Biochemist: The target is a DUF306 domain-containing protein from Halomonadaceae, possibly just one domain of it.

Its sequence is: MTLLRIRQLFSLAALTLVLSACSSQPSPQVDGSDSSGGVSGPVVGKRWNLLLVGTDEKLSMPSTPWFQIDGSGKVSGSDGCNQLTGTVALGDSHRIEFSDLATTRRACPQSDDAQRVRDMLDDAYRYLIDHDRLVFFGPNSLVLGGFRLAK

The starting minibinder, 67 residues long, is: DDDDDAAEFIRLLFSKFEDVKKSGGKLTAARLIPTPDGKYYRLRFYIEKDGKRRRKELQFLAPKSLQ

Backbone model:
Amino acid sequence: MTLLRIRQLFSLAALTLVLSACSSQPSPQVDGSDSSGGVSGPVVGKRWNLLLVGTDEKLSMPSTPWFQIDGSGKVSGSDGCNQLTGTVALGDSHRIEFSDLATTRRACPQSDDAQRVRDMLDDAYRYLIDHDRLVFFGPNSLVLGGFRLAK
Amino acid sequence: DDDDDAAEFIRLLFSKFEDVKKSGGKLTAARLIPTPDGKYYRLRFYIEKDGKRRRKELQFLAPKSLQ
């Protein structure tokens, strides 16, 4: 009778705690090598209007989601329903990390779509820019979505 | 700016998005998969049309900004 061979690769419960921490609070461990927490680069100082969440362009929102990063690393914008605020760290190799994302509390029929926009920003790990287009990627190189430079 | 590889990738991604939309499909899930030697990426994406999902892959030189 063949018994089930249990080769226990240790899977620490701590790994599950790390996953929980990653899902709830991104850490500002990105090395923003600019002075005193400021940020600079092609993504900073420009308004970015949502073009895609994932690969889906057909969000029906009361207004187009957008964000802007200022030189102090403060994020402002809209998730399509509510005003959005937060912070960002920029690092080498096009690293980006949004954190402390918060919204106003306006009721909105498209709240699921607004959550998708916030999740995209919260998951962002790297970015690429070509002229007026910006694409975000997750840590596993999944395309999270993209934006177009506002006029 | 001379980062033509990153620009080519972005244009390729959006071009595929438009091509799939024009064909009546929906492009879902796009991922960059690096080759083990780090010289290339494979762009893996899925197309949903008429309830069917098909996987497509393209290979191109890895942009320096993603290495």

What is the site like?

Structural biologist: It consists of strands rich in hydrophobic residues, bordered by loops with polar and acidic side chains. The structures here are predictions, and every binding outcome is computed from them rather than measured.

Biochemist: What does A7S, in the binder's first helix, do?

Structural biologist: Predicted affinity is about the same, so the starting design remains the running best. S7 hydrogen-bonds to target D130, but the start has no reliable pose for comparison.

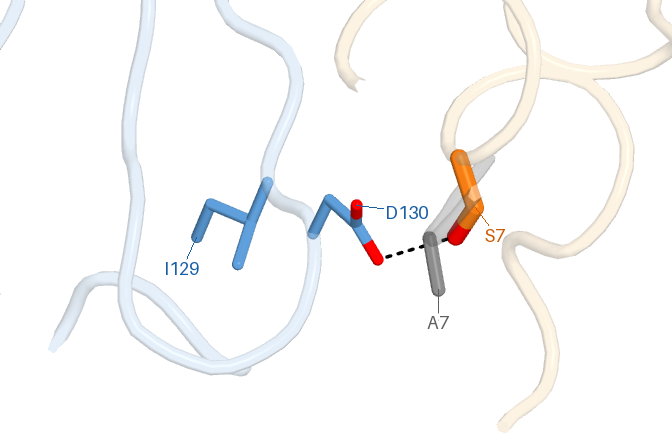
A7S near target I129 and D130, with the old side chain gray, the new one orange and target residues blue. These views use one predicted model apiece and draw its polar contacts as dashes; the text follows the consensus of the predictions, so the two can differ.

Biochemist: And F14L, further along that helix?

Structural biologist: The calculation disfavors it. An aromatic ring gives way to a smaller aliphatic group, but neither design is placed reliably enough to explain the result.

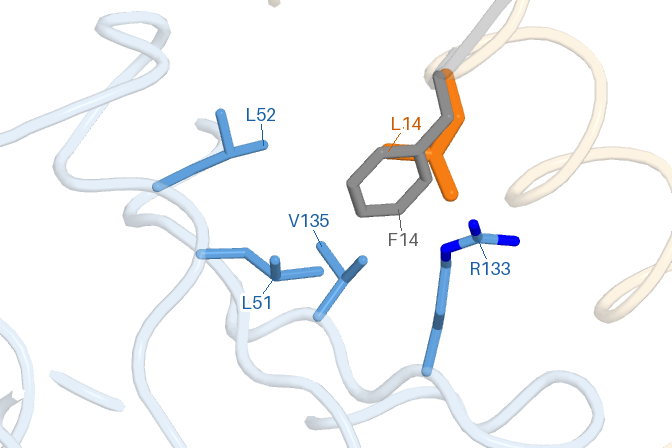
F14L with target L51, L52, R133 and V135.

Biochemist: What about A7S together with I10P?

Structural biologist: The pair is predicted to be harmless, but is not kept. Proline usually disturbs a helix, though with both poses uncertain this says little about position 10.

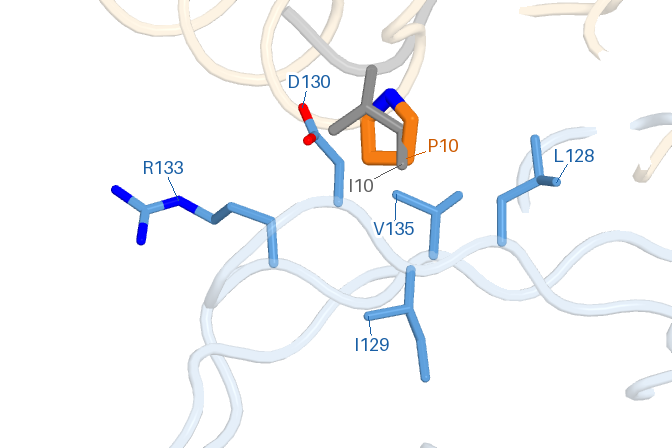
I10P with target L128, I129, D130, R133 and V135.

Biochemist: How does F14S fare?

Structural biologist: It is predicted to impair binding. Serine removes a large hydrophobic surface from the helix, but there are no dependable contacts to interpret.

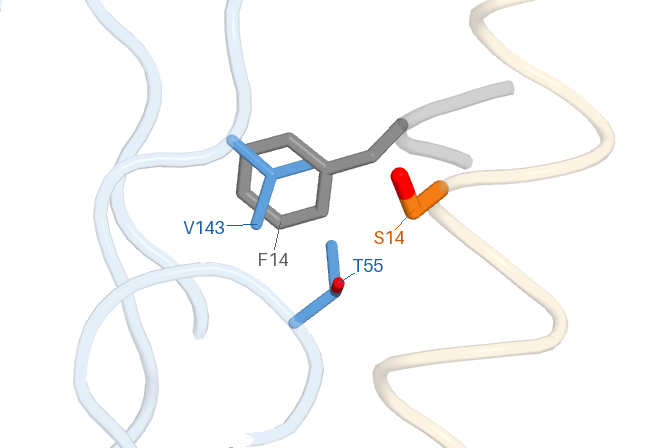
F14S near target T55 and V143, with the old binder laid onto the new pose.

Biochemist: And L27M, in the binder's first strand?

Structural biologist: Predicted affinity is higher, and this candidate becomes the running best. It has a credible pose, with M27 resting against target T55 and hydrogen-bonding to it through the binder backbone. Leucine has the same backbone, so I infer that flexible, unbranched methionine fits better beside this loop.

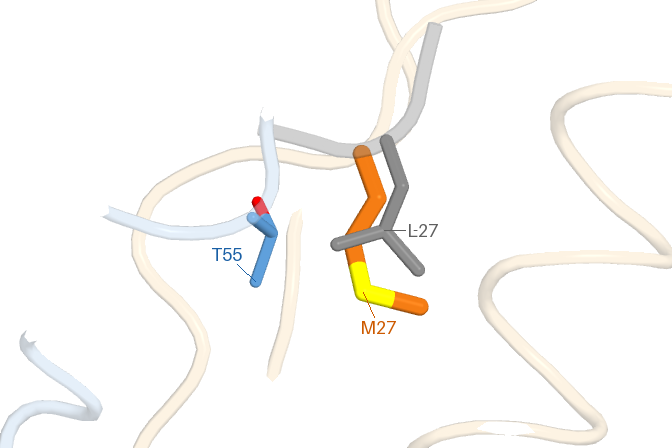
L27M beside target T55.

Biochemist: With M27 in place, what does A7S do?

Structural biologist: It is predicted to be harmful and is dropped. Alanine's contact with target D130 becomes a hydrogen bond, and binder I10 gains contact with target V135. Those gains don't explain the decline, though serine's weaker helix preference might contribute.

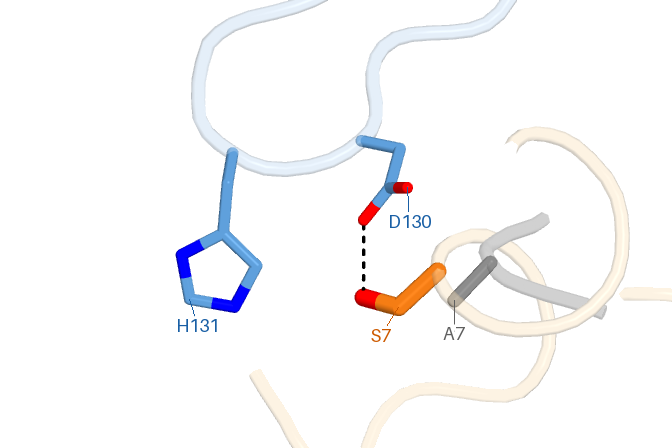
A7S with target D130 and H131.

Biochemist: What about F17R in the helix, with I33V in the second strand?

Structural biologist: The calculation favors the pair, and both carry forward. F17 lies against target L52, T55 and E57, whereas R17 keeps L52 and hydrogen-bonds to the T55 backbone. Binder K21 loses its contact with target E57. Position 33 makes no persistent target contact either way, but neither mutation can be credited alone.

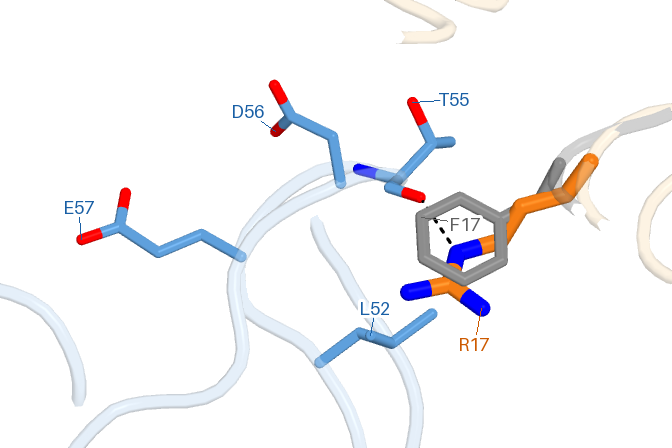
F17R with target L52, T55, D56 and E57.

Biochemist: And R17V on that background?

Structural biologist: It is predicted to improve binding and joins the running best. Valine gives up the hydrogen bond but touches target L52, T55 and E57. Binder K21 gains a salt bridge to E57, although binder E18 also approaches that like charge. Elsewhere, binder A6 and L13 lose packing against target L128 and V143 respectively, and binder L32 loses a hydrogen bond to target S141. Perhaps the compact valine lets the helix settle against the acidic loop.

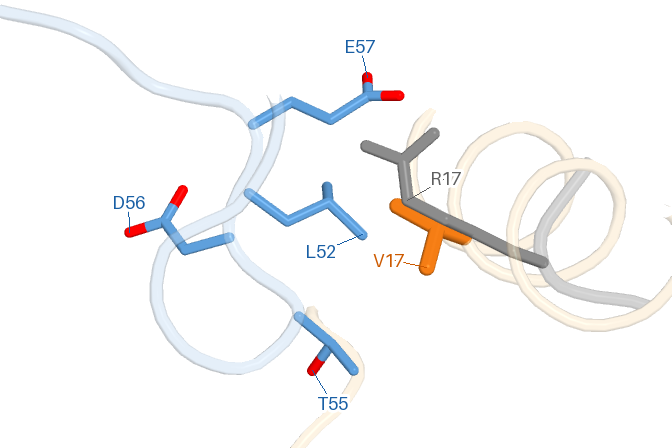
R17V with target L52, T55, D56 and E57.

Biochemist: What happens with A7S plus the reversion V33I?

Structural biologist: Predicted affinity is far lower. A7 only grazes target D130, while S7 presses against it and forms a hydrogen bond. Position 33 still lacks a steady partner. Binder L13, L32 and S65 gain interactions with target V143, S141 and H94 respectively, but binder L66 loses its backbone hydrogen bond to target R126.

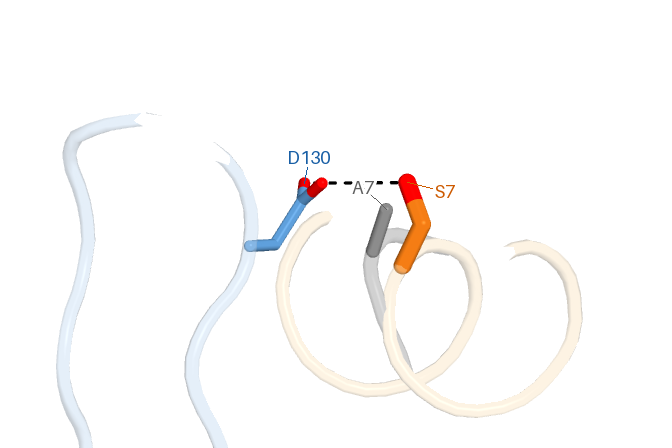
A7S beside target D130.

Biochemist: And A7S alone on the same running best?

Structural biologist: It is disfavored too, though less severely, suggesting that V33I adds to the pair's penalty. S7 sits more closely against target D130 than alanine does, and binder L66 again loses its bond to target R126. A local gain may come at the cost of shifting the binder elsewhere.

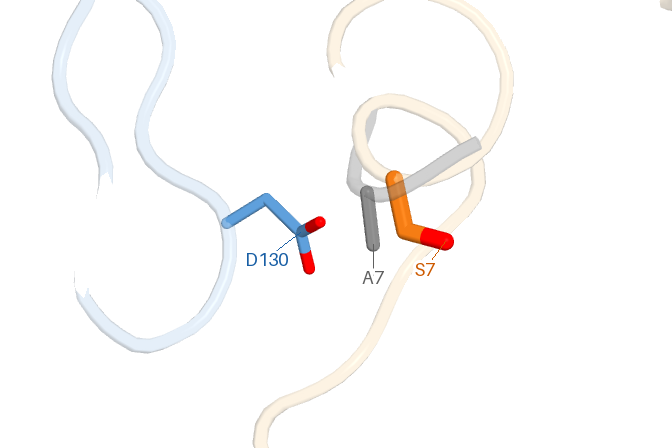
A7S and target D130.

Biochemist: What does M27Q do in the first strand?

Structural biologist: It is predicted to be very harmful. Methionine's packing and backbone bond with target T55 give way to an uncertain pose. Glutamine is similar in length but polar, so methionine's nonpolar character probably matters.

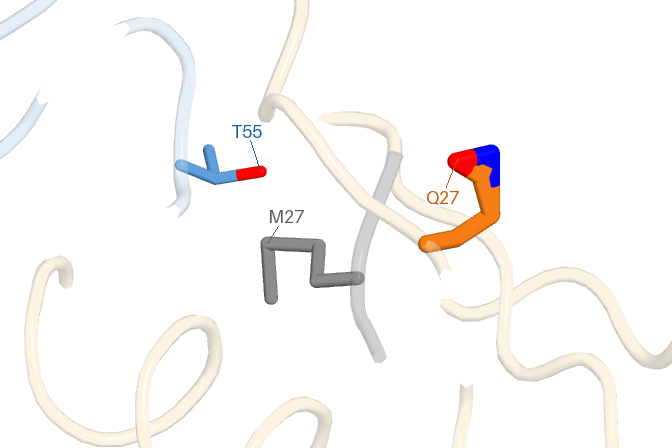
M27Q beside target T55, with the variant laid onto the earlier design's pose.

Biochemist: How about A6L, early in the helix?

Structural biologist: The calculation strongly disfavors it. Alanine just brushes target L128 and I129, while leucine lies against L128 and H94, and binder L13 gains target V143. However, binder I10 loses target R133, and the binder's tail loses S65's contact with target H94 and L66's bond to target R126. The added bulk may displace the tail.

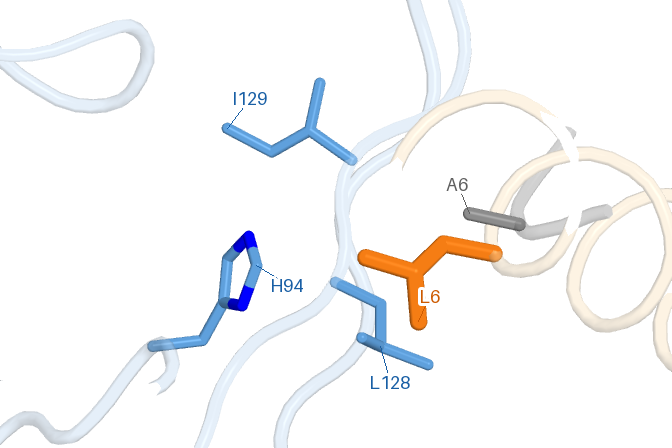
A6L with target H94, L128 and I129.

Biochemist: And M27D?

Structural biologist: Predicted affinity falls sharply. The contacts with target T55 can no longer be assigned, because the binder's placement is unreliable. A short, negative side chain plausibly suits this loop poorly, given target D56 and E57 next door.

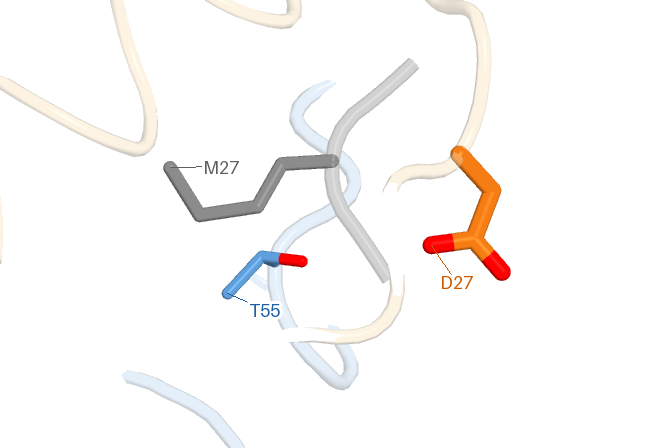
M27D beside target T55, with the variant laid onto the earlier design's pose.

Biochemist: What about F14V?

Structural biologist: It is predicted to impair binding greatly. In the running best, F14 nestles against target L51, L52 and R133, while the valine candidate has no trustworthy pose. Since leucine and serine are also disfavored on the starting background, I infer that the ring's size and shape matter.

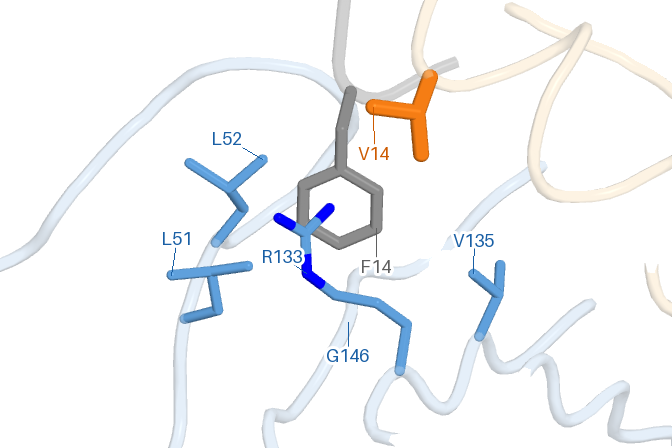
F14V with target L51, L52, R133, V135 and G146.

Biochemist: How do R31S and L32W fare together in the second strand?

Structural biologist: They are heavily disfavored by the calculation. R31 hydrogen-bonds to the backbone of target N140 and lies along S141 and L142, whereas serine only skims that loop. W32 retains leucine's contact with target F137 and backbone pairing with S141, and adds L128. Binder A6 and L13 gain packing, but L66 loses its bond to target R126. Either mutation, or both, could be responsible.

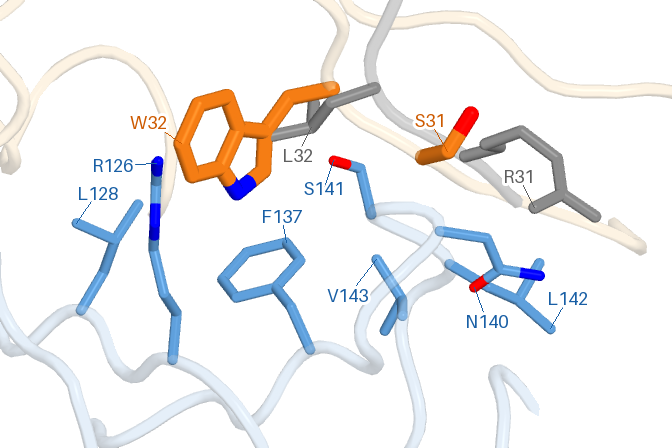
R31S and L32W with target R126, L128, F137 and N140 through V143.

Biochemist: And I10Y in the helix?

Structural biologist: Predicted affinity is much lower. Isoleucine fits against target L128, I129, D130 and R133. Tyrosine trades I129 for V135 and hydrogen-bonds to the L128 backbone. Binder L32 gains a bond to target S141, while binder S65 loses target H94. The contacts don't clearly explain so large a drop, though the ring may be too bulky here.

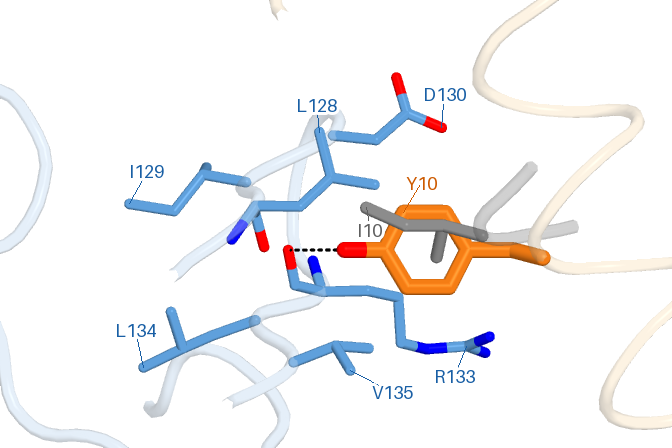
I10Y with target L128, I129, D130, R133, L134 and V135.

Biochemist: What does L13F do, a helical turn away?

Structural biologist: It is predicted to be helpful and enters the running best. Leucine touches target V135, and phenylalanine keeps that while reaching target L52, T55 and V143. Binder V17 loses its contact with T55. The ring appears to span a largely hydrophobic patch that leucine leaves partly uncovered.

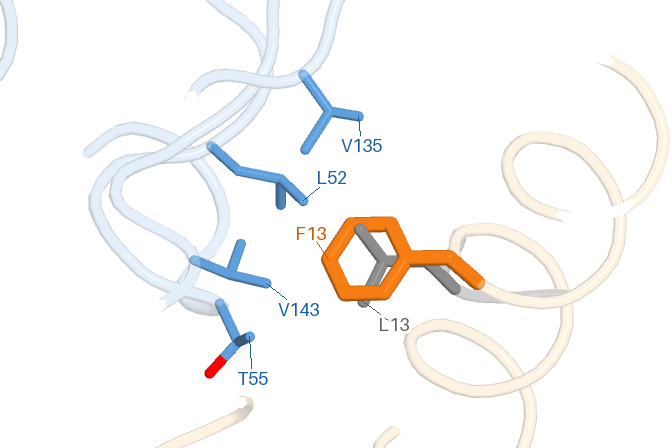
L13F with target L52, T55, V135 and V143.

Biochemist: And L32G?

Structural biologist: That is predicted to impair binding severely. Glycine keeps the backbone pairing with target S141 and adds a hydrogen bond to it, but loses the contact with target F137. Binder F9 and F13 also lose target V135 and L52 respectively. Backbone bonds apparently cannot replace leucine's packing, and glycine may loosen the strand.

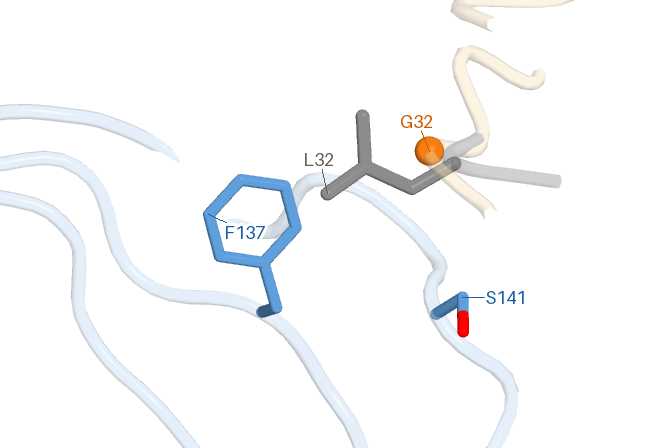
L32G with target F137 and S141.

Biochemist: Which candidate is best overall?

Structural biologist: The one carrying L13F, F17V, L27M and I33V relative to the start. Its predicted affinity is far higher, and its interface is modelled with confidence.

Its sequence is: DDDDDAAEFIRLFFSKVEDVKKSGGKMTAARLVPTPDGKYYRLRFYIEKDGKRRRKELQFLAPKSLQ

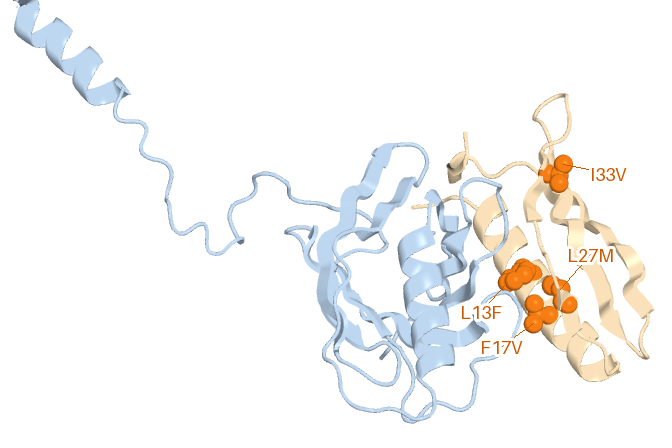
The whole final complex, with the target pale blue, the binder pale orange and side chains that differ from the start as orange spheres.

Biochemist: So what does this target want from a binder?

Structural biologist: The predictions favor a hydrophobic helix face, made of binder F9, I10, F13 and F14, covering target L51, L52, L128, V135 and F137. They prefer phenylalanine at 13 and 14, isoleucine over tyrosine at 10, valine over arginine at 17, and small alanines at 6 and 7.

At the acidic loop, they favor methionine at binder position 27 against target T55. Binder K21 and K26 form modelled salt bridges with target E57 and D56, though no mutation tests them. Binder A30 and L32 pair with the backbone of target V143 and S141, R31 bonds to target N140, and the L32 side chain covers target F137. The binder's tail lies along target S93, H94, R126 and L128.

The predictions argue against shrinking binder positions 14 or 32, putting polar or acidic residues at 27, and adding bulk at 6 or 10. They also caution against counting on a new hydrogen bond, especially when the tail loses contacts in exchange.